# Reading a nanobody interface with ribonuclease VapC, step by step

The target is ribonuclease VapC: MIAVDTSALMAIVLDEPEASACMAALETEDDLLISAGTVAELLIVAARRGVAEEVSALVDGLGFEIAPLTEGTARRIAEAYAQWGKGIHAAALNFGNCFAYELAKDRDCRLLYVGEDFSKTDIESAL

The starting binder is a 118-residue nanobody: EVQLVESGGGLVQPGRSLTLSCAASGFTFSSANSGWYRQAPGKQRELVAAIVGGISGAADSVKGRFTISRDNAKNSIYLQMNSLRPEDTALYYCAAIDIRDGRIQRYWGQGTQVTVSS

Structure prediction before any mutation:
């Protein structure tokens, strides 16, 4: 099982260099997890790029377990920012990163992401 | 030059099925994003179903009734439409979604009319 960040799905949609590796990682896992917060971020980013409908179809087609945002999730997200957040730690996680980080930590699984946003945290990459 | 040619539209009774086809030239579906869209009179064009990153998905309004598929040997995509309803009446467009330099360019066919009426 793996958790998925916005960056991986946008890489697939926009056919970035990492797209094939991201698809391979998704295909090898039986259980795909995504935070409801990450879905919200993803759809906002996709709308700004003019591909919101296509991204929504991708999420539906992949068959994610969408993890809800609860009071407990919210507190753990705030704790993640306090530990790794921009202006606090060299990892410099932003608000959106923390949804994906919290899910991967809560489920004790790897995170599928593209770029360097999580590289200085304790999260294991699924790539 | 990208060219997309839809076929298979027509007049059908509610509850029946249709298969739409789209053949491409100047574009290869096997390595690209693609989809079916529709536009009813007086409405905006909307996505019906798409293949993105090799994954097929459908809009909520047609989920469970419409299925997109791809035949790489024929460089074609299809839309299987089951349990058709009068509200599915629209001009259906095939689209190729080309991404270059982070820019998204959609190419459209001319469309094929589907009319669902008793």

All structures and binding outcomes here come from computation, and none has been measured. Residues are numbered sequentially along each chain, not by an antibody scheme.

The site on VapC is mostly helical, with hydrophobic and charged surfaces side by side. The binder's CDR2 covers the hydrophobic part, where its V52 and I55 meet target residues including V13, M23, L58 and L62. In CDR3, I99 rests on target L14 and I104 on target R49 and V51.

Target E54 sits at the centre of the polar contacts. It takes a hydrogen bond from the binder's framework Y37, pairs with CDR3's R106 and lies against CDR3's I97. Two more framework residues contribute: L47 holds target E53, and K63 forms a salt bridge with target D60.

Each step mutates the reference, meaning the best design so far, and is judged against it.

## 1. I99W/R106D

I99W/R106D is predicted to destabilize the complex severely. In the reference, binder I99 touches target L14, while binder R106 forms a salt bridge with target E54 and a hydrogen bond to the backbone of target G50. The mutant cannot be placed reliably. Aspartate would probably repel the target's glutamate, and tryptophan may be too bulky, but their effects cannot be separated.

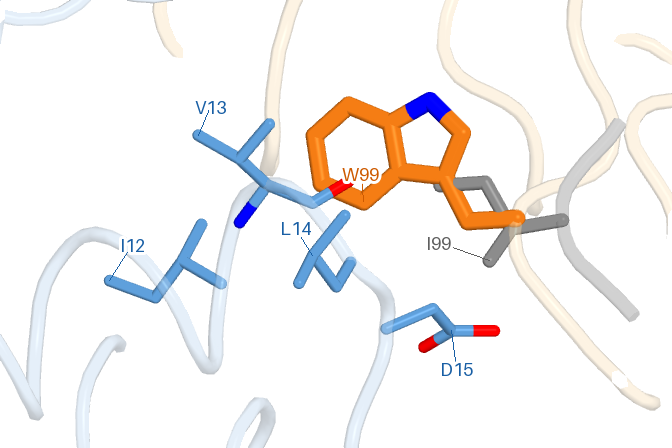
I99W laid onto the reference pose near target I12, V13, L14 and D15, with the old side chain gray, the new one orange and target residues blue. The close-ups each come from a single predicted structure, whose polar contacts are dashed; the text goes by what most predictions agree on, which may be fewer bonds.

## 2. I55T/I97N

With I55T/I97N, the modelled interface deteriorates sharply. Binder I55 normally lies against target M23, L58, G61 and L62, and binder I97 against target E54. Both replacements are more polar, and the loss of hydrophobic surface may be why no dependable pose emerges.

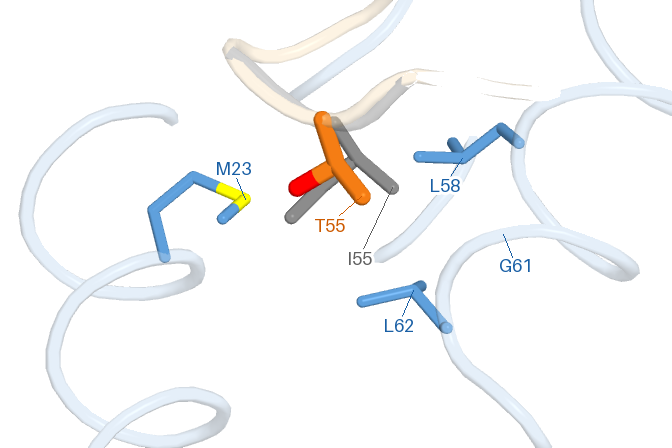
I55T laid onto the reference pose, with target M23, L58, G61 and L62.

## 3. I55L/G57Q

The CDR2 pair I55L/G57Q is predicted to destabilize the complex greatly, leaving the binder's position uncertain. Leucine keeps position 55 hydrophobic but branches differently. Glutamine adds a side chain where glycine only grazes target A57. Either the altered shape or reduced loop flexibility could be responsible.

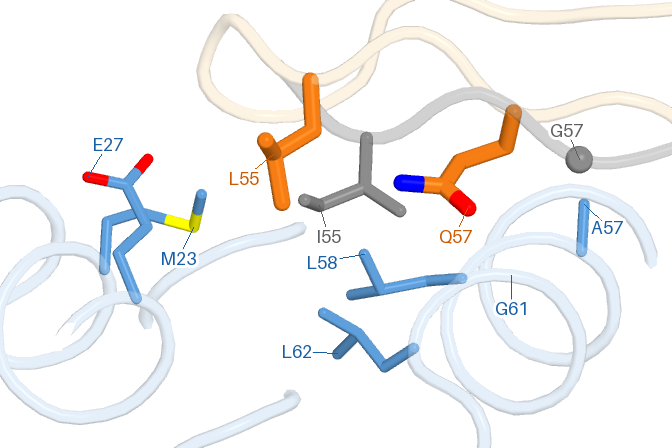
I55L/G57Q with target M23, E27, A57, L58, G61 and L62.

## 4. G54R

G54R is predicted to stabilize the complex substantially, and the mutant becomes the reference. The CDR2 glycine has no consistent partner, whereas arginine reaches target E27, lying against it and forming a salt bridge. A long, positive side chain seems well suited to this acidic edge of the hydrophobic patch.

Nearby packing also shifts. Binder A50 gains target E54, binder V52 trades that glutamate for target I12, and binder I55 lets go of target G61.

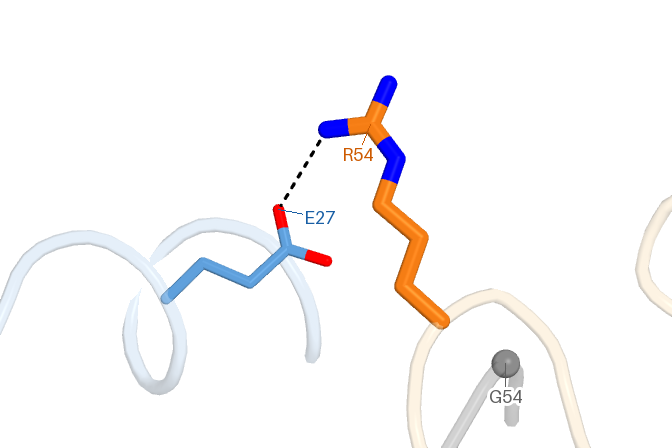
G54R with target E27.

## 5. A58D/R106T

The modelled interface deteriorates badly with A58D/R106T. Binder A58 only brushes target A57, but binder R106 engages both G50 and E54 on the target. No trustworthy pose is available to inspect. Plausibly, threonine gives up the salt bridge while aspartate brings negative charge toward an already acidic helix.

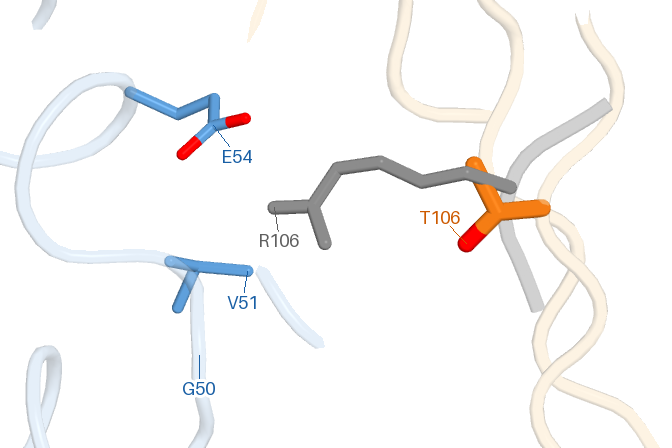
R106T laid onto the reference pose, with target G50, V51 and E54.

## 6. R106K

R106K is predicted to destabilize the complex strongly. Lysine keeps the salt bridge to target E54 but loses the hydrogen bond to the backbone of target G50. Elsewhere, binder L47 loses its backbone hydrogen bond to target E53, and binder R54 its packing against target E27.

Positive charge alone appears insufficient here. Arginine's flat guanidinium group can donate hydrogen bonds to two separate partners across a span that lysine's single amine struggles to match.

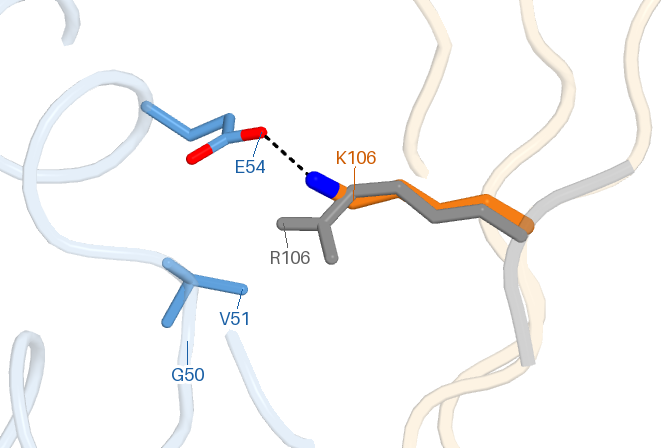
R106K with target G50, V51 and E54.

## 7. V52N/I99F

V52N/I99F makes the modelled interface deteriorate steeply. In the reference, binder V52 sits against target I12 and L58, and binder I99 against target L14. The mutant finds no convincing placement. Asparagine may be stranded among hydrophobic neighbours, or phenylalanine may crowd the CDR3 contact.

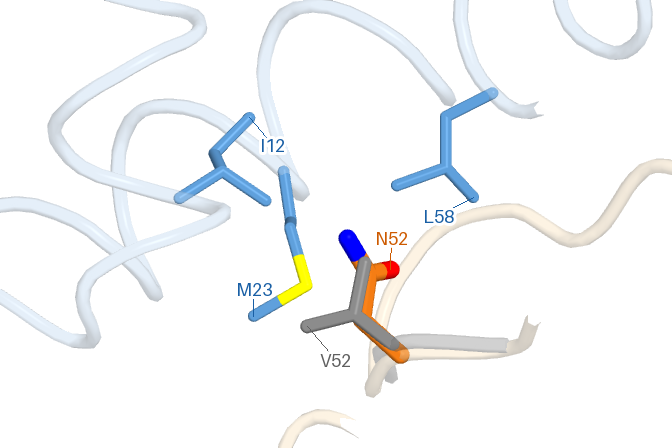
V52N laid onto the reference pose, with target I12, M23 and L58.

## 8. N33R

N33R leaves the modelled interface essentially unchanged, so it is not carried forward. In the reference, this CDR1 asparagine only skims target V13 and E54. Arginine hydrogen-bonds to the backbones of target I12 and V13, lies against V13 and D15, and forms a salt bridge with D15.

These extra contacts bring no clear predicted gain. Perhaps the cost of immobilizing and desolvating a long, charged side chain cancels them.

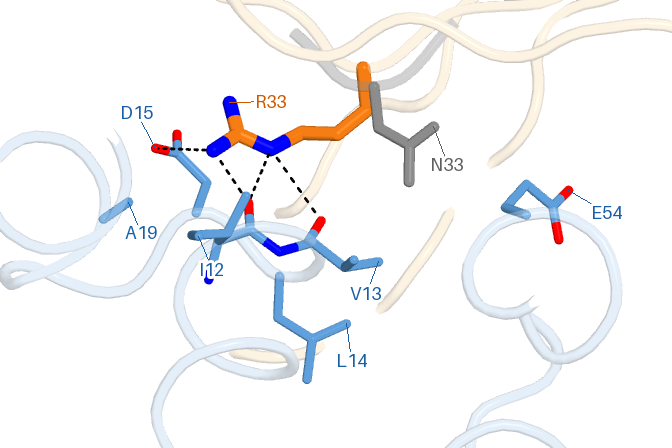
N33R with target I12, V13, L14, D15, A19 and E54.

## 9. I51Y

I51Y is predicted to destabilize the complex by a wide margin. This CDR2 isoleucine hardly reaches target L58, and the tyrosine mutant has no reliable pose, so contacts do not explain the result. The position often faces the nanobody's own core, where a large ring could disturb the base of the loop.

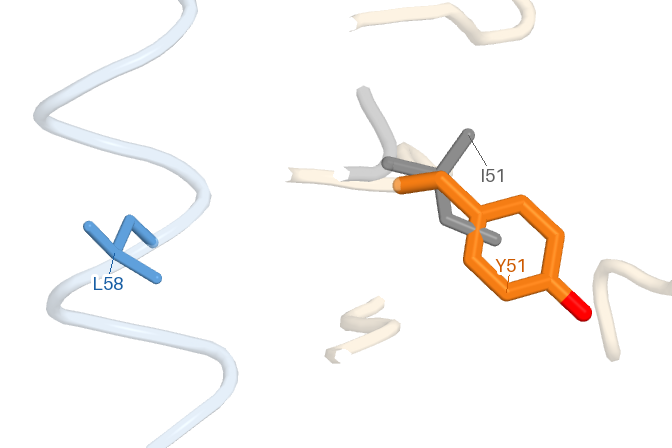
I51Y with target L58.

## 10. I97R

With I97R, the modelled interface deteriorates. The CDR3 isoleucine rests against target E54, but arginine does not pair with that acid. The binder instead adopts a different pose, with R97 hydrogen-bonding to the backbone of target L62. One reading is that the original arrangement has no room for arginine here.

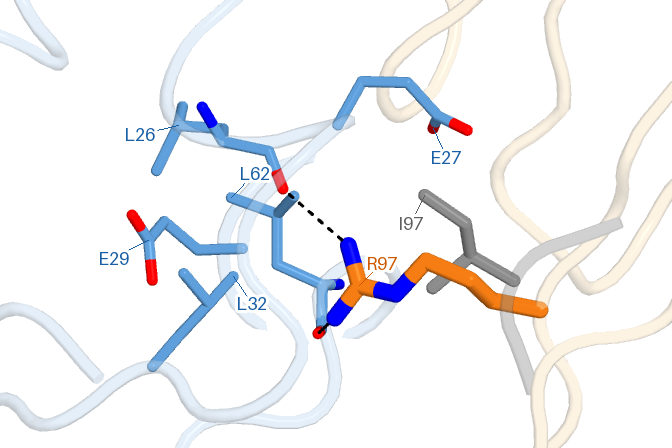
I97R with the old binder laid onto the new pose, showing target L26, E27, E29, L32 and L62.

## 11. S56F

S56F is predicted to destabilize the complex considerably. The CDR2 serine lightly touches target A57, L58 and G61, and phenylalanine manages only a glancing contact with G61. Binder V52 shifts from target I12 to target V13 and E54, binder L47 and A50 lose their packing on that glutamate, and binder R54 gains target M23. The ring seems to rearrange its neighbours without finding a pocket of its own.

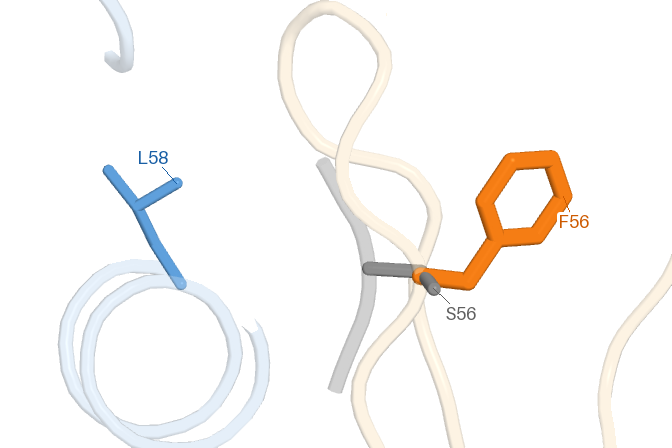
S56F with target L58.

## 12. S56K/A58I

The modelled interface deteriorates with S56K/A58I. Of serine's faint contacts, lysine retains only target G61, and isoleucine loses alanine's light touch on target A57. As in step 11, binder V52 leaves target I12 for target V13 and E54, while binder L47 and A50 lose that glutamate. Binder I55 regains target G61. Added bulk may be nudging CDR2 out of its seat.

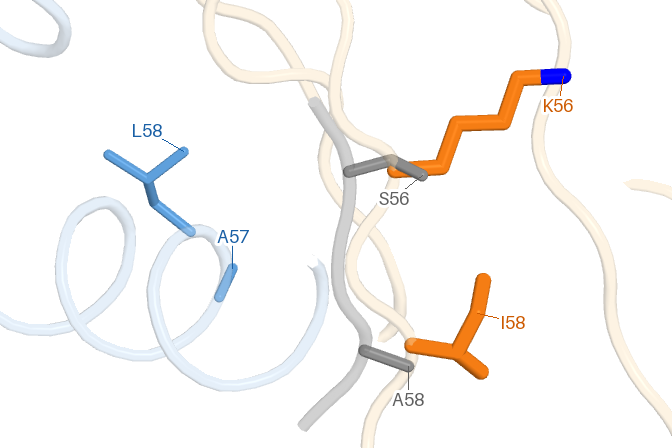
S56K/A58I with target A57 and L58.

## 13. V52I/R54Q

V52I/R54Q is predicted to destabilize the complex markedly. Isoleucine keeps valine's contacts with target I12 and L58 and adds V13. Glutamine loses arginine's salt bridge and packing with target E27, only grazing it and M23. Also gone are binder K63's salt bridge to target D60, binder G102's backbone hydrogen bond to target R49, and binder I104's contact with target L14.

Given step 4, R54Q is the likelier cause, although this pair does not isolate it.

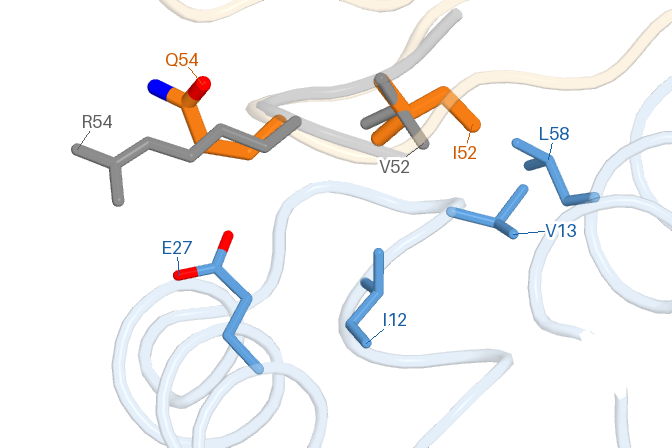
V52I/R54Q with target I12, V13, E27 and L58.

## 14. I104V

With I104V, the modelled interface improves, and the mutation joins G54R in the reference. The CDR3 isoleucine lies against target L14 and R49, whereas valine, one carbon shorter, settles on target V51. The smaller side chain may fit this hydrophobic spot more comfortably.

The contacts are an incomplete explanation, since binder R54 also loses its salt bridge to target E27. That suggests the arginine's value extends beyond a single ion pair.

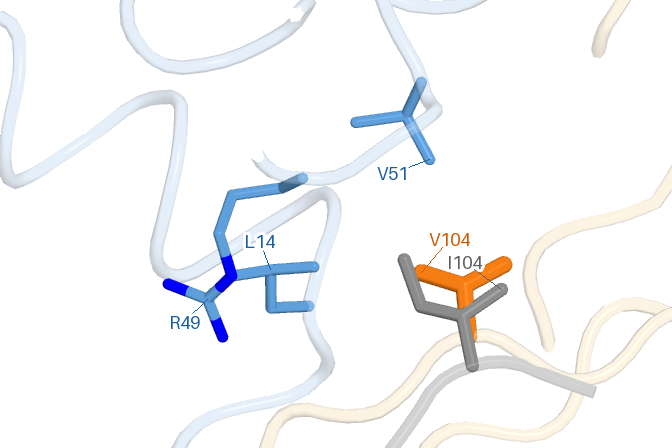
I104V with target L14, R49 and V51.

## 15. G53I/I55D

G53I/I55D is predicted to destabilize the complex severely, and no credible pose remains. In the reference, binder G53 just reaches target M23, while binder I55 nestles among target I12, L58 and L62. Burying aspartate's charge there would probably be costly, and replacing glycine with a branched residue could also strain the CDR2 turn.

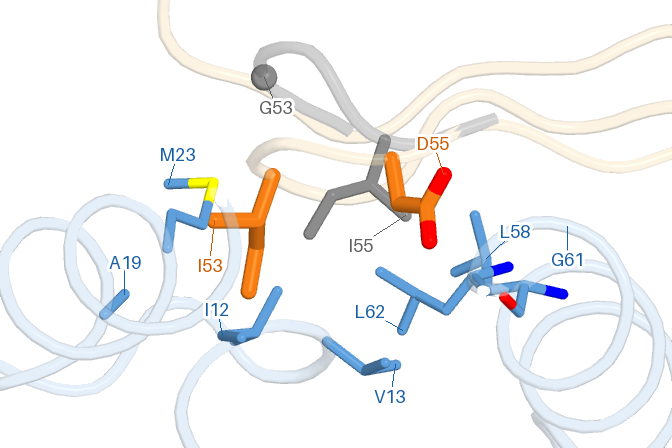
G53I/I55D laid onto the reference pose, with target residues including I12, M23, L58 and L62.

## 16. V52I/I55F

V52I/I55F is predicted to stabilize the complex, and both mutations enter the reference. Binder I52 again adds target V13 to the I12 and L58 contacts. Binder F55 keeps target L58 and L62, gives up I12, and extends across M23, L26 and E27.

Next door, binder R54 recovers its salt bridge with target E27 and moves its packing to target M23, while binder A50 loses target E54 and L58. The two larger side chains probably cover the hydrophobic patch more fully, though the credit belongs to the pair.

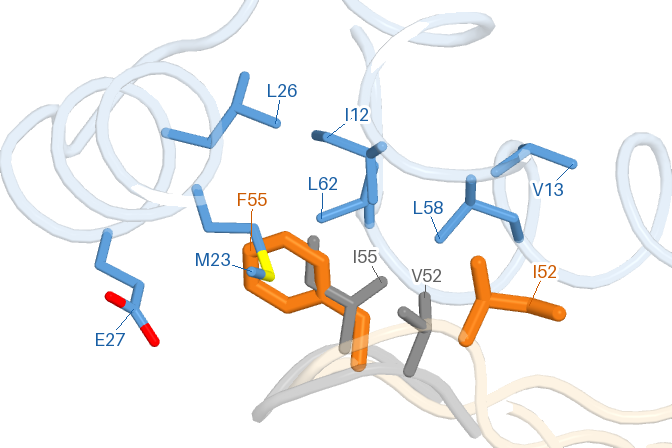
V52I/I55F with target I12, V13, M23, L26, E27, L58 and L62.

## 17. F55Q

F55Q makes the modelled interface deteriorate sharply. Glutamine still touches target L58 and L62, and it adds packing and a hydrogen bond to the backbone at target G61. However, it gives up the ring's contacts with target M23, L26 and E27. Target E54 also loses binder L47 and gains binder I52. A hydrogen bond appears to be poor compensation for broad hydrophobic coverage.

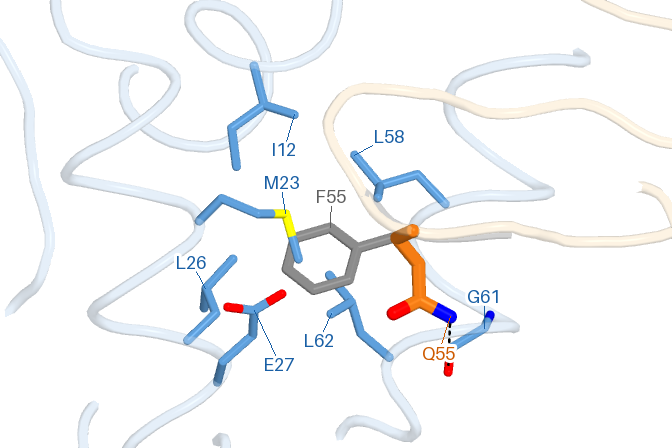
F55Q with target I12, M23, L26, E27, L58, G61 and L62.

## 18. G57Y/A58I

G57Y/A58I is predicted to destabilize the complex greatly. Tyrosine turns glycine's faint contact with target A57 into real packing, while isoleucine loses alanine's slight contacts with target A57 and D60. Binder I52 gains target E54, and binder F55 gains target G61.

The cost seems to fall on the framework. Binder Y37 switches its hydrogen bond from target E54 to E53, and binder L47 loses both its hydrogen bond and its packing with E53. The extra bulk may shift the nanobody against this helix.

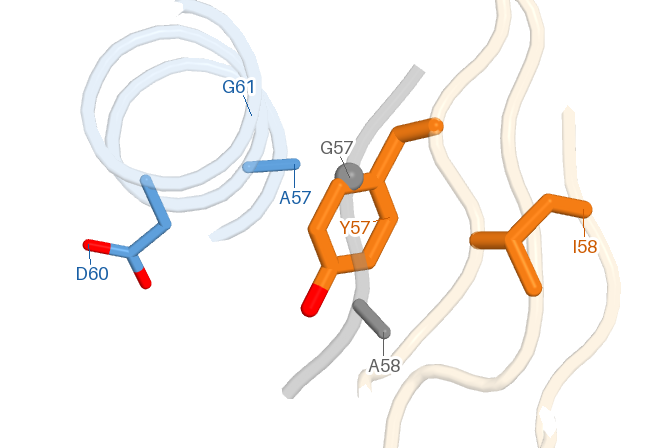
G57Y/A58I with target A57, D60 and G61.

## The resulting design

The best design is the one from step 16, carrying V52I/G54R/I55F/I104V. Its modelled interface improves greatly on the starting one and is predicted with confidence.

Its sequence is: EVQLVESGGGLVQPGRSLTLSCAASGFTFSSANSGWYRQAPGKQRELVAAIIGRFSGAADSVKGRFTISRDNAKNSIYLQMNSLRPEDTALYYCAAIDIRDGRVQRYWGQGTQVTVSS

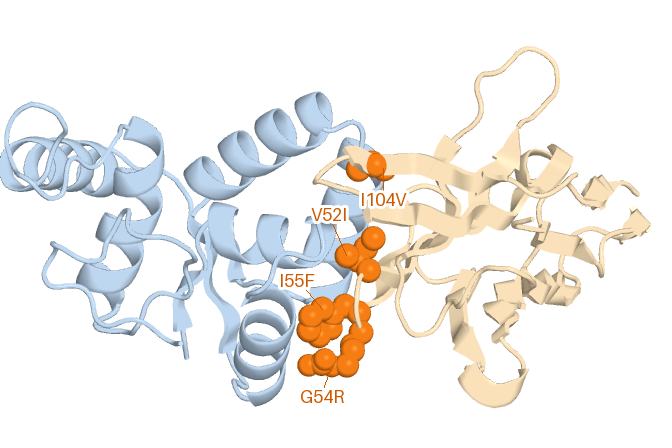
The whole final complex, with VapC pale blue, the binder pale orange and the V52I/G54R/I55F/I104V side chains as orange spheres.

## What VapC wants from a binder

The predictions favor a CDR2 that covers the hydrophobic patch and reaches its acidic rim. That means a branched hydrophobic residue at 52 against target I12, V13 and L58, an aromatic ring at 55 across target M23, L26, L58 and L62, and arginine at 54 beside target E27.

In CDR3, they favor arginine at 106 to link target E54 with the backbone of target G50, a job lysine does not reproduce. Modest aliphatic residues suit the rest, with valine at 104 on target V51 and isoleucine retained at 99 on target L14. The best model also keeps the binder's N33, Y37, L47, K63 and G102 in polar contact with target V13, E54, E53, D60 and R49, respectively.

The predictions argue against polar residues at binder position 55, tyrosine at 51, arginine at 97 and added bulk at 56 to 58, although 57 and 58 are only ever changed in double mutants. Extra contacts alone are a poor guide, as arginine at 33 shows, so each new one should be weighed against what happens across the rest of the modelled interface.